The target is a carrier domain-containing protein from the Terrabacteria group.

Target sequence: MYEEKIKKDLYKILCNVYSSSDKIKNISPDTDFKKEGMDSIMFVELIIEIENHFKIDFPYEKMTLKQAGSIKAICEIISSLKYCKETAND

Starting antibody Fv, heavy chain (HC) then light chain (LC), each numbered sequentially from its first residue: VH: QVQLQESGPGLVEPSGTLSLTCAVSGGSVSSNYDWTWVRQTPGTGLEWIGEIFEFTPPTYNPSLKSRVTISVDKSKNQFSLKLSSVIAADTAAYYCARDDIKYFSIDYWGQGTLVTVSS VL: DIQMTQSPSSLSASVGDRVSITCRASQNISNNFNWYQQKPGKAPKLLINAYAPSISGVPSRVSGSGSGTDFTLTISSLQSEDFATYYCQQDGAYPLTFGQGTKVEIK

Folding the sequences together gives this model.
């Protein structure tokens, strides 16, 4: 299943972004990154690593902690970009 | 330079438990890496057994899930594999490995150890 | 599970030949693929990683291409040290799966 692998990869990417591994211990898929100390510099770093790993262009309109502030939210965006053939019903 | 070395009994009785340890040197098992077990037979080729990453539950191959446990011993700088209720088909070369979380690929492998399930 | 099917299962070639090995995934794995080399009695060795521009110790004559479901490993001028078995591997979905291998024999 793609989504479980994407979530695990996101945990690994987050380890590269947080300076303290103690914060990763408290993160579940629903955890709000902003409430766990992610600032805008860390968020930009996260997006860069996501783009490099998944080979995607992260959508600018979703490039906010409000829209992409959890593992679950980012996983949904990545799944839509990599594996969804259509983004809307036509 | 990281080095990985498997150890454990090379012969296991049917229905017994296969138990292997991977010693990590030149690095720390507590580092942000994915610690992996893979096995190989001439008949089945390479088969991923599972992996453990410190901050998430272990992930196992569904074909082995009910019988497999991967764990880390930080005090000994080791990680381990246990496979219960072994059968002849579990006879294989077993490799421990490190999966690099920056490049998401297995960059270091142990030498491998043959485990035979005697009938 | 995503099945990785390699072709051919074996080949014989002379030093200097160009050889190609293909790998097909049963489902789209995007760019989530790796190639490994294994020599007799040794552990596999990473040759190609989709996430890295180059792998240390891998000669430039070895290259990989493809995305989606069809992937190719090419050795542009075969050398004696390229005698080995080659495996493709996907890491786009759990469980991680390997191709069955391609044995390259030097004539």
């Amino acid at each position: 299943m793609y989504e479980e692998k994407i979530k695990k990869d996101l945990y690994k990417i987050l380890c590269n972004v947080y300076s303290s591994s103690d914060k990763i211990k408290n993160i579940s898929p629903d955890t709000d990154f902003k409430k766990e100390g992610m600032d805008s510099i860390m968020f930009v770093e996260l997006i860069i690593e996501i783009e490099n790993h998944f080979k995607i262009d992260f959508p600018y309109e979703k490039m906010t902690l409000k829209q992409a502030g959890s593992i679950k939210a980012i996983c949904e965006i990545i799944s839509s970009l990599k594996y969804c053939k259509e983004t809307a019903n036509d | 330079q990281v080095q990985l070395q498997e150890s454990g009994p090379g012969l296991v009785e049917p229905s017994g438990t296969l138990s292997l340890t991977c010693a990590v040197s030149g690095g720390s098992v507590s580092s942000n890496y994915d610690w992996t077990w893979v096995r190989q037979t001439p008949g089945t080729g390479l088969e991923w057994i599972g992996e453990i990453f410190e901050f998430t539950p272990p992930t196992y191959n569904p074909s082995l899930k009910s019988r497999v446990t991967i764990s880390v011993d930080k005090s000994k700088n080791q990680f381990s594999l246990k496979l219960s209720s072994v059968i002849a088909a579990d006879t294989a070369a077993y490799y421990c490995a490190r999966d690099d979380i920056k490049y998401f690929s297995i960059d270091y492998w142990g030498q491998g150890t043959l485990v035979t399930v005697s009938s | 599970d995503i099945q990785m099917t390699q072709s051919p299962s074996s080949l014989s070639a002379s030093v200097g030949d160009r050889v190609s090995i293909t790998c097909r995934a049963s489902q789209n794995i995007s760019n989530n693929f790796n190639w490994y080399q294994q020599k007799p009695g040794k552990a596999p060795k990473l040759l190609i990683n989709a996430y890295a521009p180059s792998i240390s110790g891998v000669p430039s004559r070895v290259s990989g291409s493809g995305s989606g479901t069809d992937f190719t490993l090419t050795i542009s001028s075969l050398q004696s040290e390229d005698f080995a078995t080659y495996y493709c591997q996907q890491d786009g979905a759990y469980p991680l799966t390997f191709g069955q291998g391609t044995k390259v024999e030097i004539k």

All structures and all effects on binding described here are computed from models of the interface; none has been measured.

The first mutant, HC Y103T + LC G92S, changes one residue in CDR-H3 and one in CDR-L3. HC Tyr103 has no steady contact with the target, and LC Gly92 lies only lightly against target Tyr2, Lys5 and Tyr83. The mutant is predicted to improve binding, and both substitutions enter the template; here and below, only a mutant predicted to improve on the template replaces it. LC Ser92 packs against target Tyr2 and hydrogen-bonds to Tyr83, while HC Thr103 still touches nothing steadily. Serine's polar hydroxyl probably suits this tyrosine-lined spot, though the two changes are not separated.

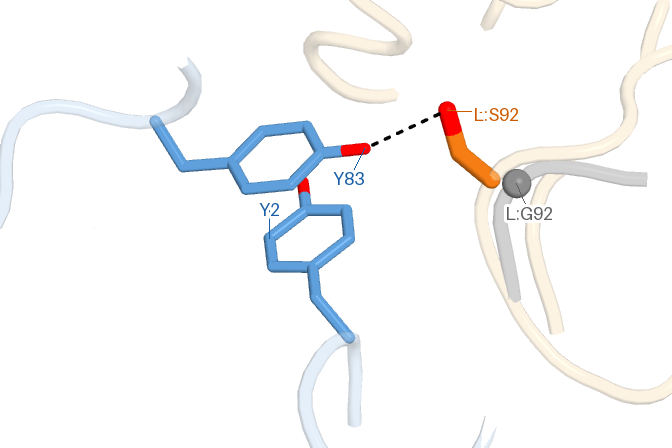
LC G92S beside target Tyr2 and Tyr83, with the old side chain in gray, the new one in orange and the target's residues in blue. Dashes in these pictures mark polar contacts in a single prediction; the discussion ignores those that don't recur across predictions.

Next comes LC N31W + LC N32S, both in CDR-L1. In the template, LC Asn31 packs against target Lys55 and hydrogen-bonds to Lys82 and to the backbone of Lys55; LC Asn32 hydrogen-bonds to Lys82. The mutant is predicted to be harmless, with no clear gain. LC Trp31 keeps only the packing on Lys55, and LC Ser32 makes slight contact with Lys82 and Tyr83. The lost hydrogen bonds may be offset by the larger tryptophan surface.

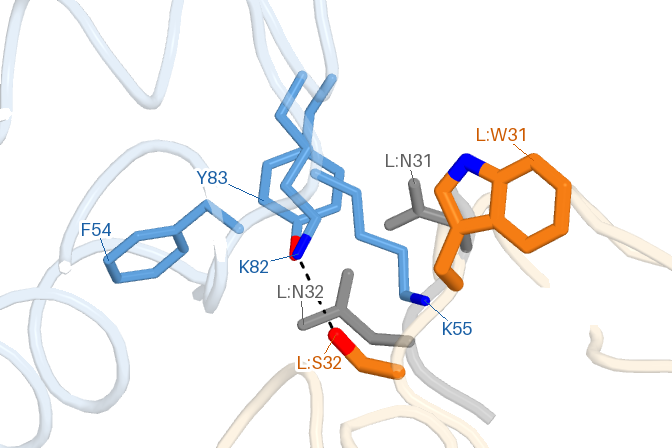
LC N31W and N32S near target Phe54, Lys55, Lys82 and Tyr83.

HC N32D + LC S92R pairs a CDR-H1 change with one in CDR-L3. HC Asn32 lies loosely near target Cys15 and Ser21, while LC Ser92 packs on Tyr2 and hydrogen-bonds to Tyr83. This mutant, too, is predicted to bind about as well as the template. HC Asp32 now packs on Cys15 and Ser21 and hydrogen-bonds to Ser21. LC Arg92 contacts Tyr2 but brings its positive charge close to that of Lys82, which may cancel what is gained elsewhere.

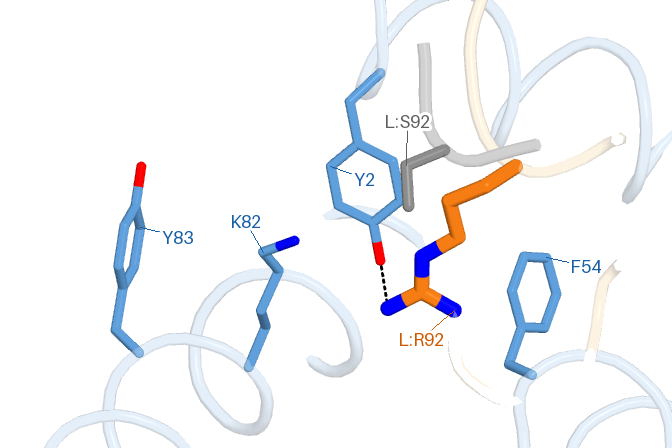
LC S92R near target Tyr2, Phe54, Lys82 and Tyr83.

HC P58W + LC N32Y + LC D91E touches three loops. HC Pro58, in CDR-H2, only grazes target Lys8; LC Asn32 hydrogen-bonds to Lys82; LC Asp91, in CDR-L3, forms a salt bridge with Lys5 and a hydrogen bond to it through its own backbone. The mutant is predicted to impair binding. HC Trp58 finds no steady contact. LC Tyr32 packs on Lys82 and Tyr83 and reaches the backbone of Phe54, but LC Glu91 hardly meets Lys5. Losing that charge pairing is a plausible cause, though not an isolated one.

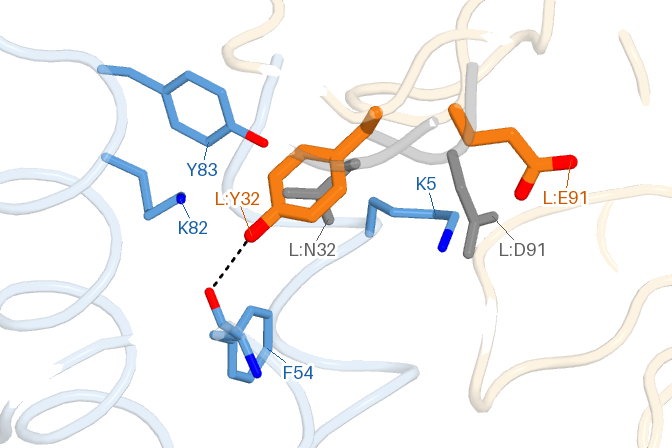
LC N32Y and D91E near target Lys5, Phe54, Lys82 and Tyr83.

In HC F104H + LC S92P, the CDR-H3 residue HC Phe104 starts out packed against target Asp9, Lys12, Ile13 and His53, and LC Ser92 again serves Tyr2 and Tyr83. Binding is predicted to be impaired. HC His104 hydrogen-bonds to His53 but no longer packs on Asp9, Lys12 or Ile13; LC Pro92 packs on both tyrosines without the hydrogen bond. Histidine's greater polarity probably suits the neighborhood of Ile13 less well than phenylalanine does.

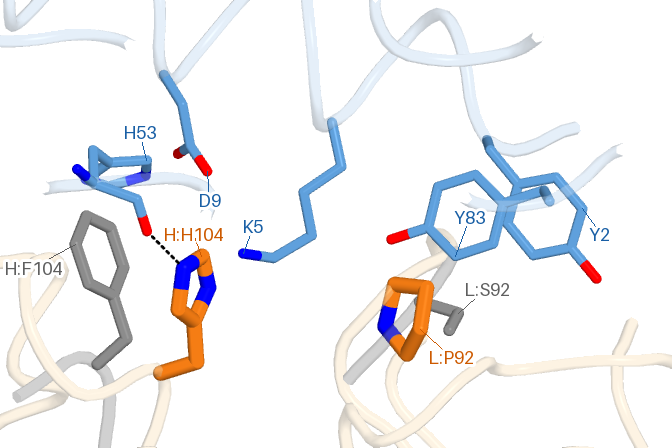
HC F104H and LC S92P near target Tyr2, Lys5, Asp9, His53 and Tyr83, with the old binder laid onto the new pose.

LC A93P + LC Y94R alters two neighbors in CDR-L3. LC Ala93 packs on target Met1, and LC Tyr94 lies across Glu4, Lys5 and Lys8. The mutant is predicted to be severely harmful, and the model does not place it reliably on the target, so no new contacts can be read. Arginine in place of an aromatic ring beside Lys5 and Lys8 may be repelled by their like charges, but the part played by LC Pro93 is unknown.

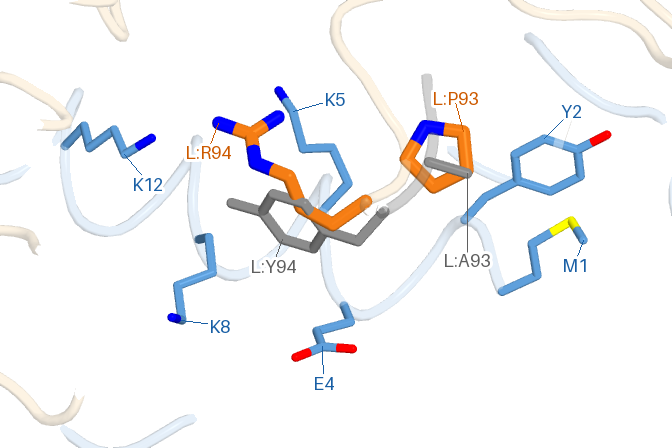
LC Y94R and A93P near target Met1, Tyr2, Glu4, Lys5, Lys8 and Lys12, with the mutant laid onto the earlier design's pose.

LC A93E + LC Y94K revisits the same two positions, with the same starting contacts to Met1 and to Glu4, Lys5 and Lys8. Again a large loss of binding is predicted, without a dependable placement. Lysine, like arginine, gives up the aromatic ring and adds positive charge near target lysines, which is the likelier problem; the acidic LC Glu93 evidently does not compensate.

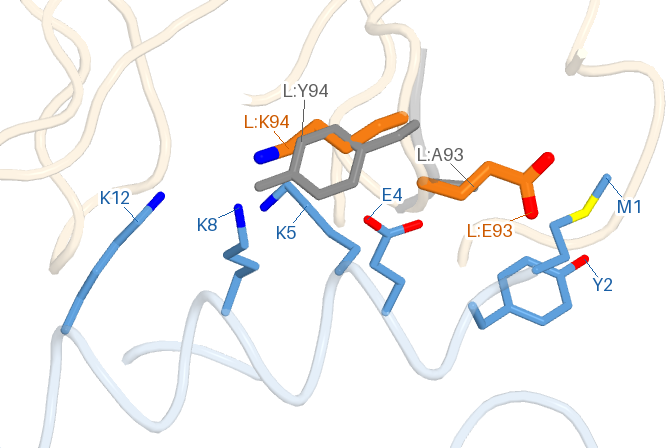
LC Y94K and A93E near target Met1, Tyr2, Glu4, Lys5, Lys8 and Lys12, with the mutant laid onto the earlier design's pose.

HC F55Y + LC N28Y turns to CDR-H2 and CDR-L1. HC Phe55 packs among target Cys15, Ser21, Ile24 and Lys25. LC Asn28 hydrogen-bonds to Tyr2 through its backbone and to the backbone of Lys82 through its side chain. The pair is predicted to be harmless. HC Tyr55 keeps all the packing and adds a hydrogen bond to Ser21; LC Tyr28 keeps the Tyr2 bond and packs on Lys85 instead of reaching Lys82. LC Ser92 loses its contacts, which may balance the gain.

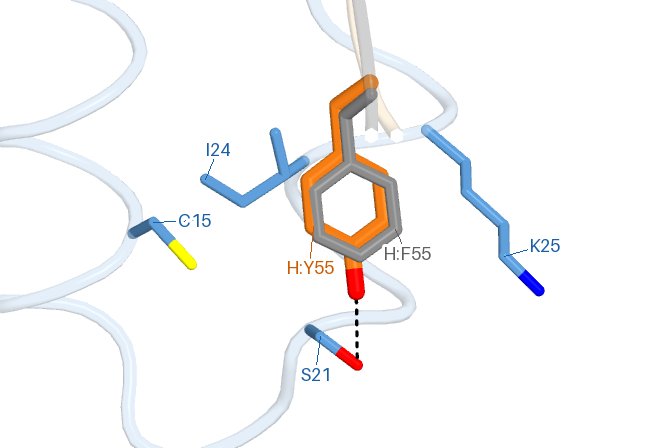
HC F55Y among target Cys15, Ser21, Ile24 and Lys25.

HC T59L + LC S30R removes a hydrogen bond at each site: HC Thr59, in CDR-H2, bonds to target Lys8, and LC Ser30, in CDR-L1, bonds to Lys82 and packs on it. The mutant is predicted to impair binding. HC Leu59 only brushes Lys8, and LC Arg30 still packs on Lys82 but without the bond. Leucine cannot replace threonine's polar contact, and arginine shares the charge of Lys82; either could contribute.

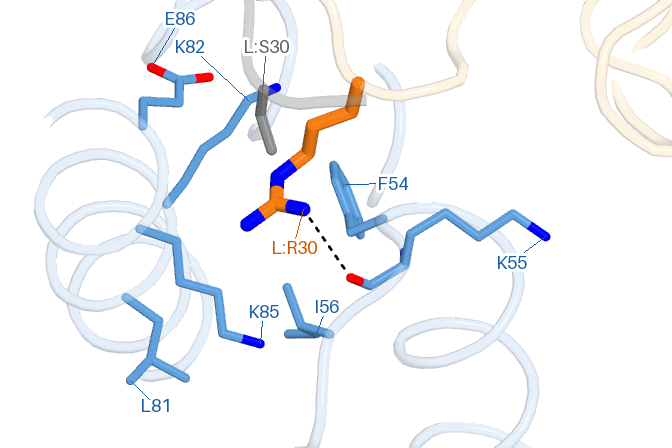
LC S30R near target Phe54, Lys55, Ile56, Leu81, Lys82, Lys85 and Glu86.

HC N32V + HC F104L + LC N31M makes three positions more hydrophobic or keeps them so. The old residues are HC Asn32, loosely near Cys15 and Ser21; HC Phe104, packed on Asp9, Lys12, Ile13 and His53; and LC Asn31, bonded to Lys55 and Lys82. The mutant is predicted to be harmless. HC Val32 packs on Lys12, HC Leu104 keeps only His53, and LC Met31 has no steady contact. Leucine, unlike histidine, stays nonpolar, which may be why this change at HC 104 is tolerated.

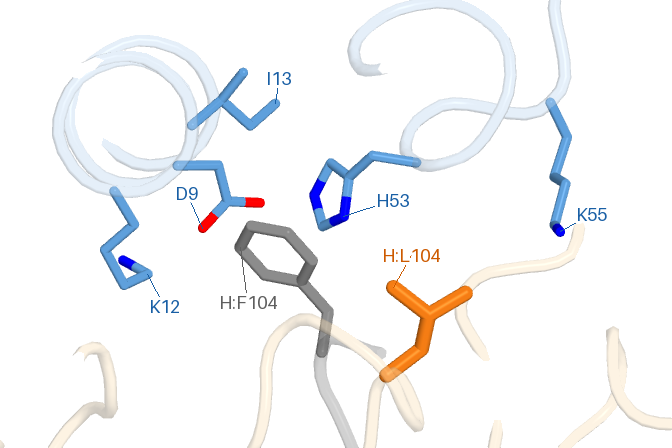
HC F104L near target Asp9, Lys12, Ile13, His53 and Lys55.

HC P58F + HC I101D + LC S92T combines CDR-H2, CDR-H3 and CDR-L3. HC Pro58 grazes Lys8, HC Ile101 packs on Lys12, and LC Ser92 contacts Tyr2 and Tyr83. The mutant is predicted to impair binding severely. HC Phe58 makes no steady contact, HC Asp101 still packs on Lys12, and LC Thr92 keeps Tyr2 but loses the hydrogen bond to Tyr83. These modest contact changes do not account for so large a loss.

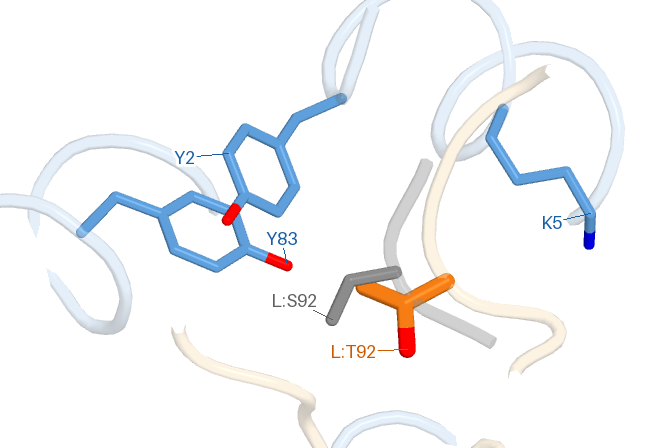
LC S92T near target Tyr2, Lys5 and Tyr83.

LC N28S + LC S92P + LC Y94M strips polar or aromatic groups from the light chain. The template residues are LC Asn28, bonded to Tyr2 and the Lys82 backbone; LC Ser92, at Tyr2 and Tyr83; and LC Tyr94, over Glu4, Lys5 and Lys8. A large loss is predicted. LC Ser28 has no steady contact, LC Pro92 moves to His53, and LC Met94 packs on Lys5 alone. Methionine carries no charge, so losing the tyrosine ring may itself be costly, though three changes are mixed here.

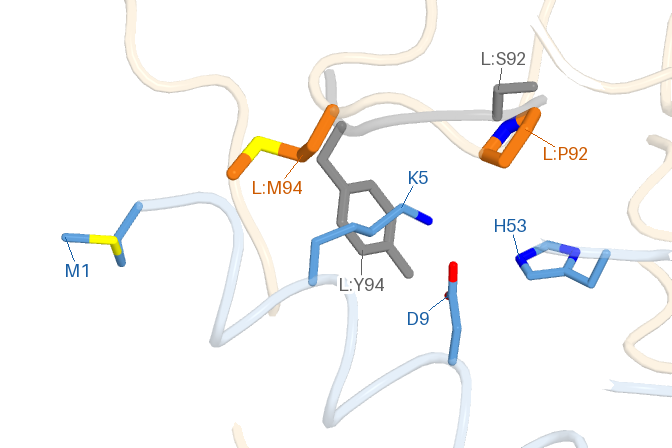
LC Y94M and S92P near target Met1, Lys5, Asp9 and His53, with the old binder laid onto the new pose.

HC N32I + LC S30G places isoleucine in CDR-H1, where asparagine sits loosely near Cys15 and Ser21, and removes the LC Ser30 side chain that bonds to and packs on Lys82. The mutant is predicted to be harmless. HC Ile32 packs on Cys15, while LC Gly30 barely reaches Lys82. The new nonpolar contact may offset the lost polar one.

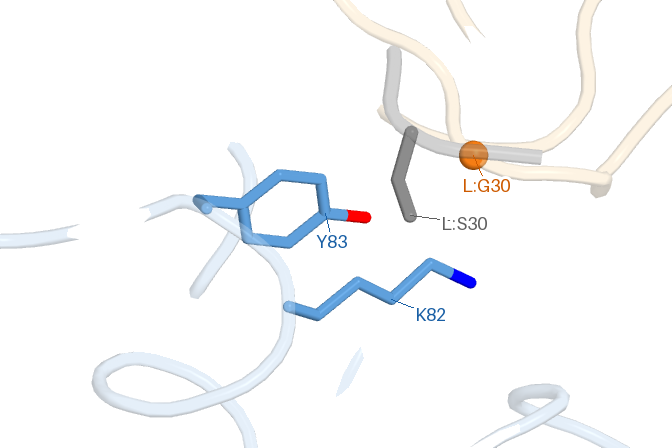
LC S30G near target Lys82 and Tyr83.

HC F55W + LC I29L + LC D91S again varies the CDR-H2 aromatic, which packs on Cys15, Ser21, Ile24 and Lys25. LC Ile29 only grazes Tyr83, and LC Asp91 holds Lys5 by salt bridge and backbone hydrogen bond. The mutant is predicted to be harmless. HC Trp55 keeps all but Cys15, LC Leu29 has no steady contact, and LC Ser91 retains the backbone bond and adds one from its side chain. Serine's polarity probably makes up for some of the lost charge.

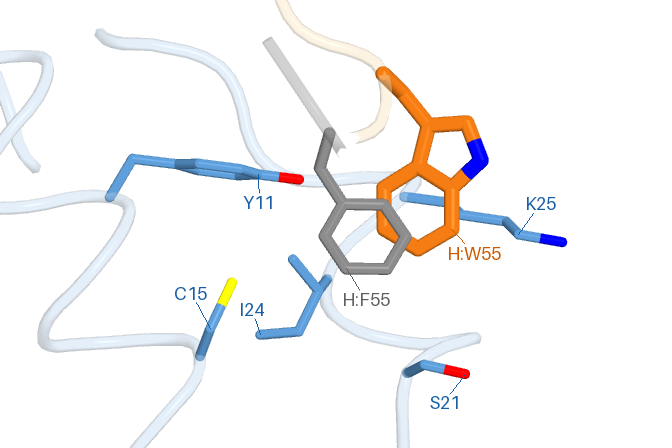
HC F55W near target Tyr11, Cys15, Ser21, Ile24 and Lys25.

LC D91E + LC Y94Q changes two CDR-L3 residues that hold Lys5, the second also covering Glu4 and Lys8. The mutant is predicted to be severely harmful, and the binder shifts on the target. LC Glu91 keeps its backbone bond to Lys5 but not the salt bridge; LC Gln94 packs on Lys5 only. As glutamine is uncharged, loss of the aromatic ring is again a plausible factor.

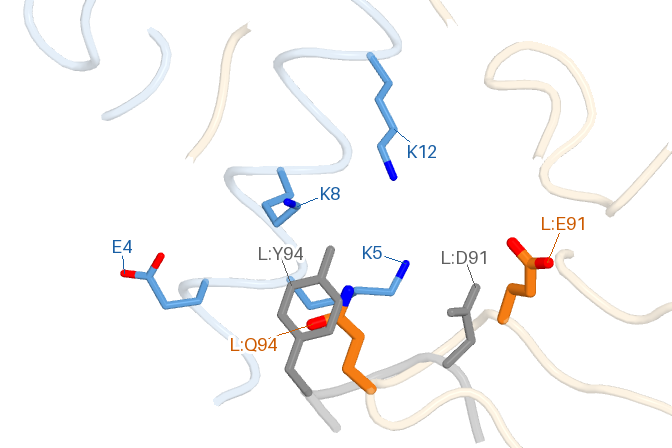
LC Y94Q and D91E near target Glu4, Lys5, Lys8 and Lys12.

LC S30D + LC L96M sets an acid opposite Lys82, where serine hydrogen-bonds and packs, and replaces the CDR-L3 leucine that packs on Lys5. Binding is predicted to be impaired. LC Asp30 does form a salt bridge with Lys82, and LC Met96 still packs on Lys5. However, LC Asn28 loses its bonds to Tyr2 and Lys82, and LC Asn31 its bond to Lys82, which may outweigh the new charge pair.

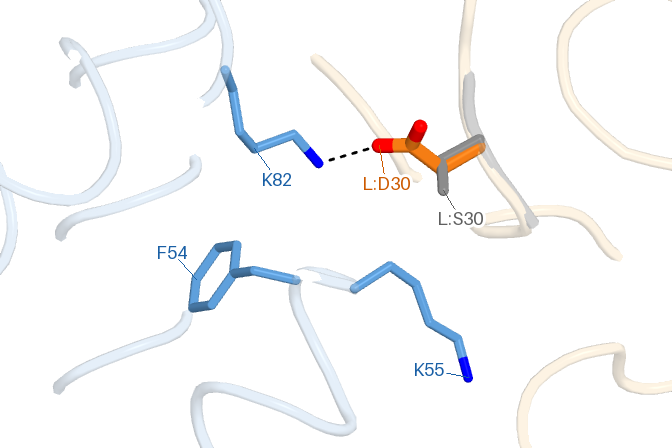
LC S30D near target Phe54, Lys55 and Lys82, with the old binder laid onto the new pose.

HC D34V + LC S30T replaces a CDR-H1 acid that packs on and forms a salt bridge with Lys12, and adds a methyl group at LC 30, next to Lys82. The mutant is predicted to improve binding, and both substitutions join the template. HC Val34 still packs on Lys12 without the salt bridge; LC Thr30 keeps both the hydrogen bond and the packing. The contacts do not explain the gain, nor show which change brings it.

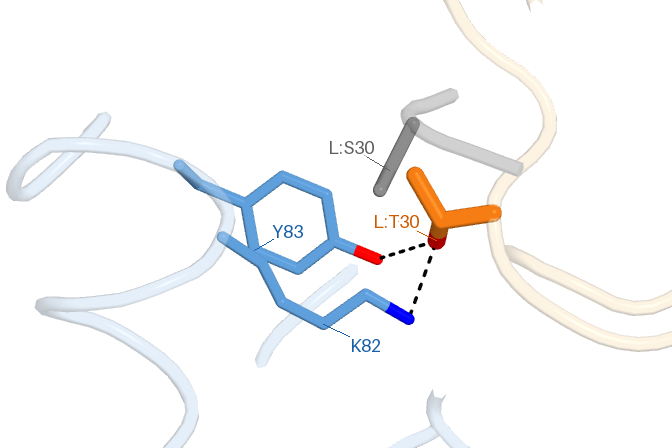
LC S30T near target Lys82 and Tyr83.

HC D107A + LC T30S + LC N32D starts from that new template. HC Asp107, in CDR-H3, has no steady contact; LC Thr30 bonds to and packs on Lys82; LC Asn32 currently touches nothing steadily. The mutant is predicted to improve binding, and all three changes are carried forward, returning LC 30 to serine. LC Asp32 forms a salt bridge with Lys82 and hydrogen-bonds to Tyr83, LC Ser30 packs on both, and HC Ala107 remains without contact. Opposite charges at LC Asp32 and Lys82 are the likeliest reason.

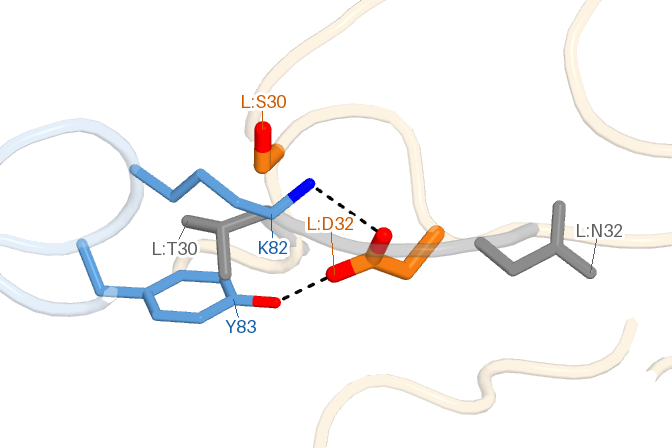
LC T30S and N32D near target Lys82 and Tyr83, with the old binder laid onto the new pose.

This last mutant is the best design overall, predicted to bind far better than the starting antibody. It differs from it by HC D34V, Y103T and D107A, and LC N32D and G92S.

Final design, HC then LC: VH: QVQLQESGPGLVEPSGTLSLTCAVSGGSVSSNYVWTWVRQTPGTGLEWIGEIFEFTPPTYNPSLKSRVTISVDKSKNQFSLKLSSVIAADTAAYYCARDDIKTFSIAYWGQGTLVTVSS VL: DIQMTQSPSSLSASVGDRVSITCRASQNISNDFNWYQQKPGKAPKLLINAYAPSISGVPSRVSGSGSGTDFTLTISSLQSEDFATYYCQQDSAYPLTFGQGTKVEIK

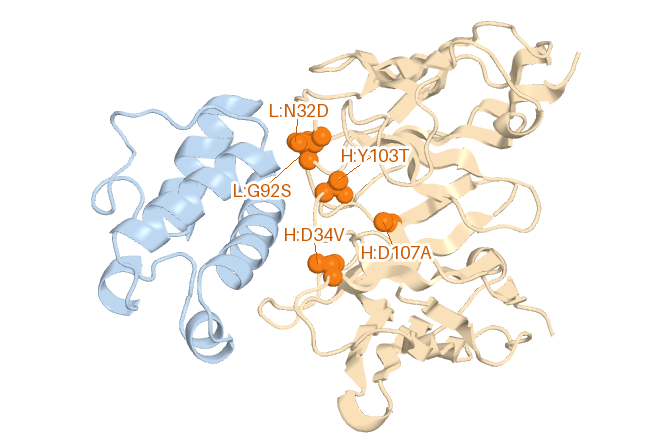
The whole final complex, with the target in pale blue, the binder in pale orange and the side chains that differ from the start as orange spheres.

The predictions favor a binder that meets this lysine-rich surface with aromatic rings and well-placed acids. LC 94 should stay tyrosine, over Glu4, Lys5 and Lys8: arginine, lysine, methionine and glutamine all appear in severely impaired mutants, though never alone. LC 32 favors aspartate, facing Lys82 and Tyr83; serine is tolerated there, while tyrosine occurs in a weaker mutant. An acid at LC 30 does not give the same benefit, and small residues (serine, threonine or glycine) fare better there than aspartate or arginine. LC 92 favors serine, between Tyr2 and Tyr83; arginine is tolerated, but proline and threonine appear only in impaired mutants. At LC 91, aspartate or serine can hold Lys5, whereas glutamate keeps poor company both times.

On the heavy chain, position 55 wants an aromatic ring against Cys15, Ser21, Ile24 and Lys25, and phenylalanine, tyrosine and tryptophan serve about equally. Position 104 favors a nonpolar side chain, phenylalanine or leucine, over histidine. Valine at position 34 is compatible with the best predictions even without a salt bridge to Lys12, and position 32 tolerates varied residues. It seems wise to avoid large aromatics at HC 58, leucine at HC 59 and aspartate at HC 101, although each was tried only alongside other changes. Above all, added positive charge near Lys5 and Lys8 looks risky, and a new salt bridge is worth little if it costs the neighboring contacts.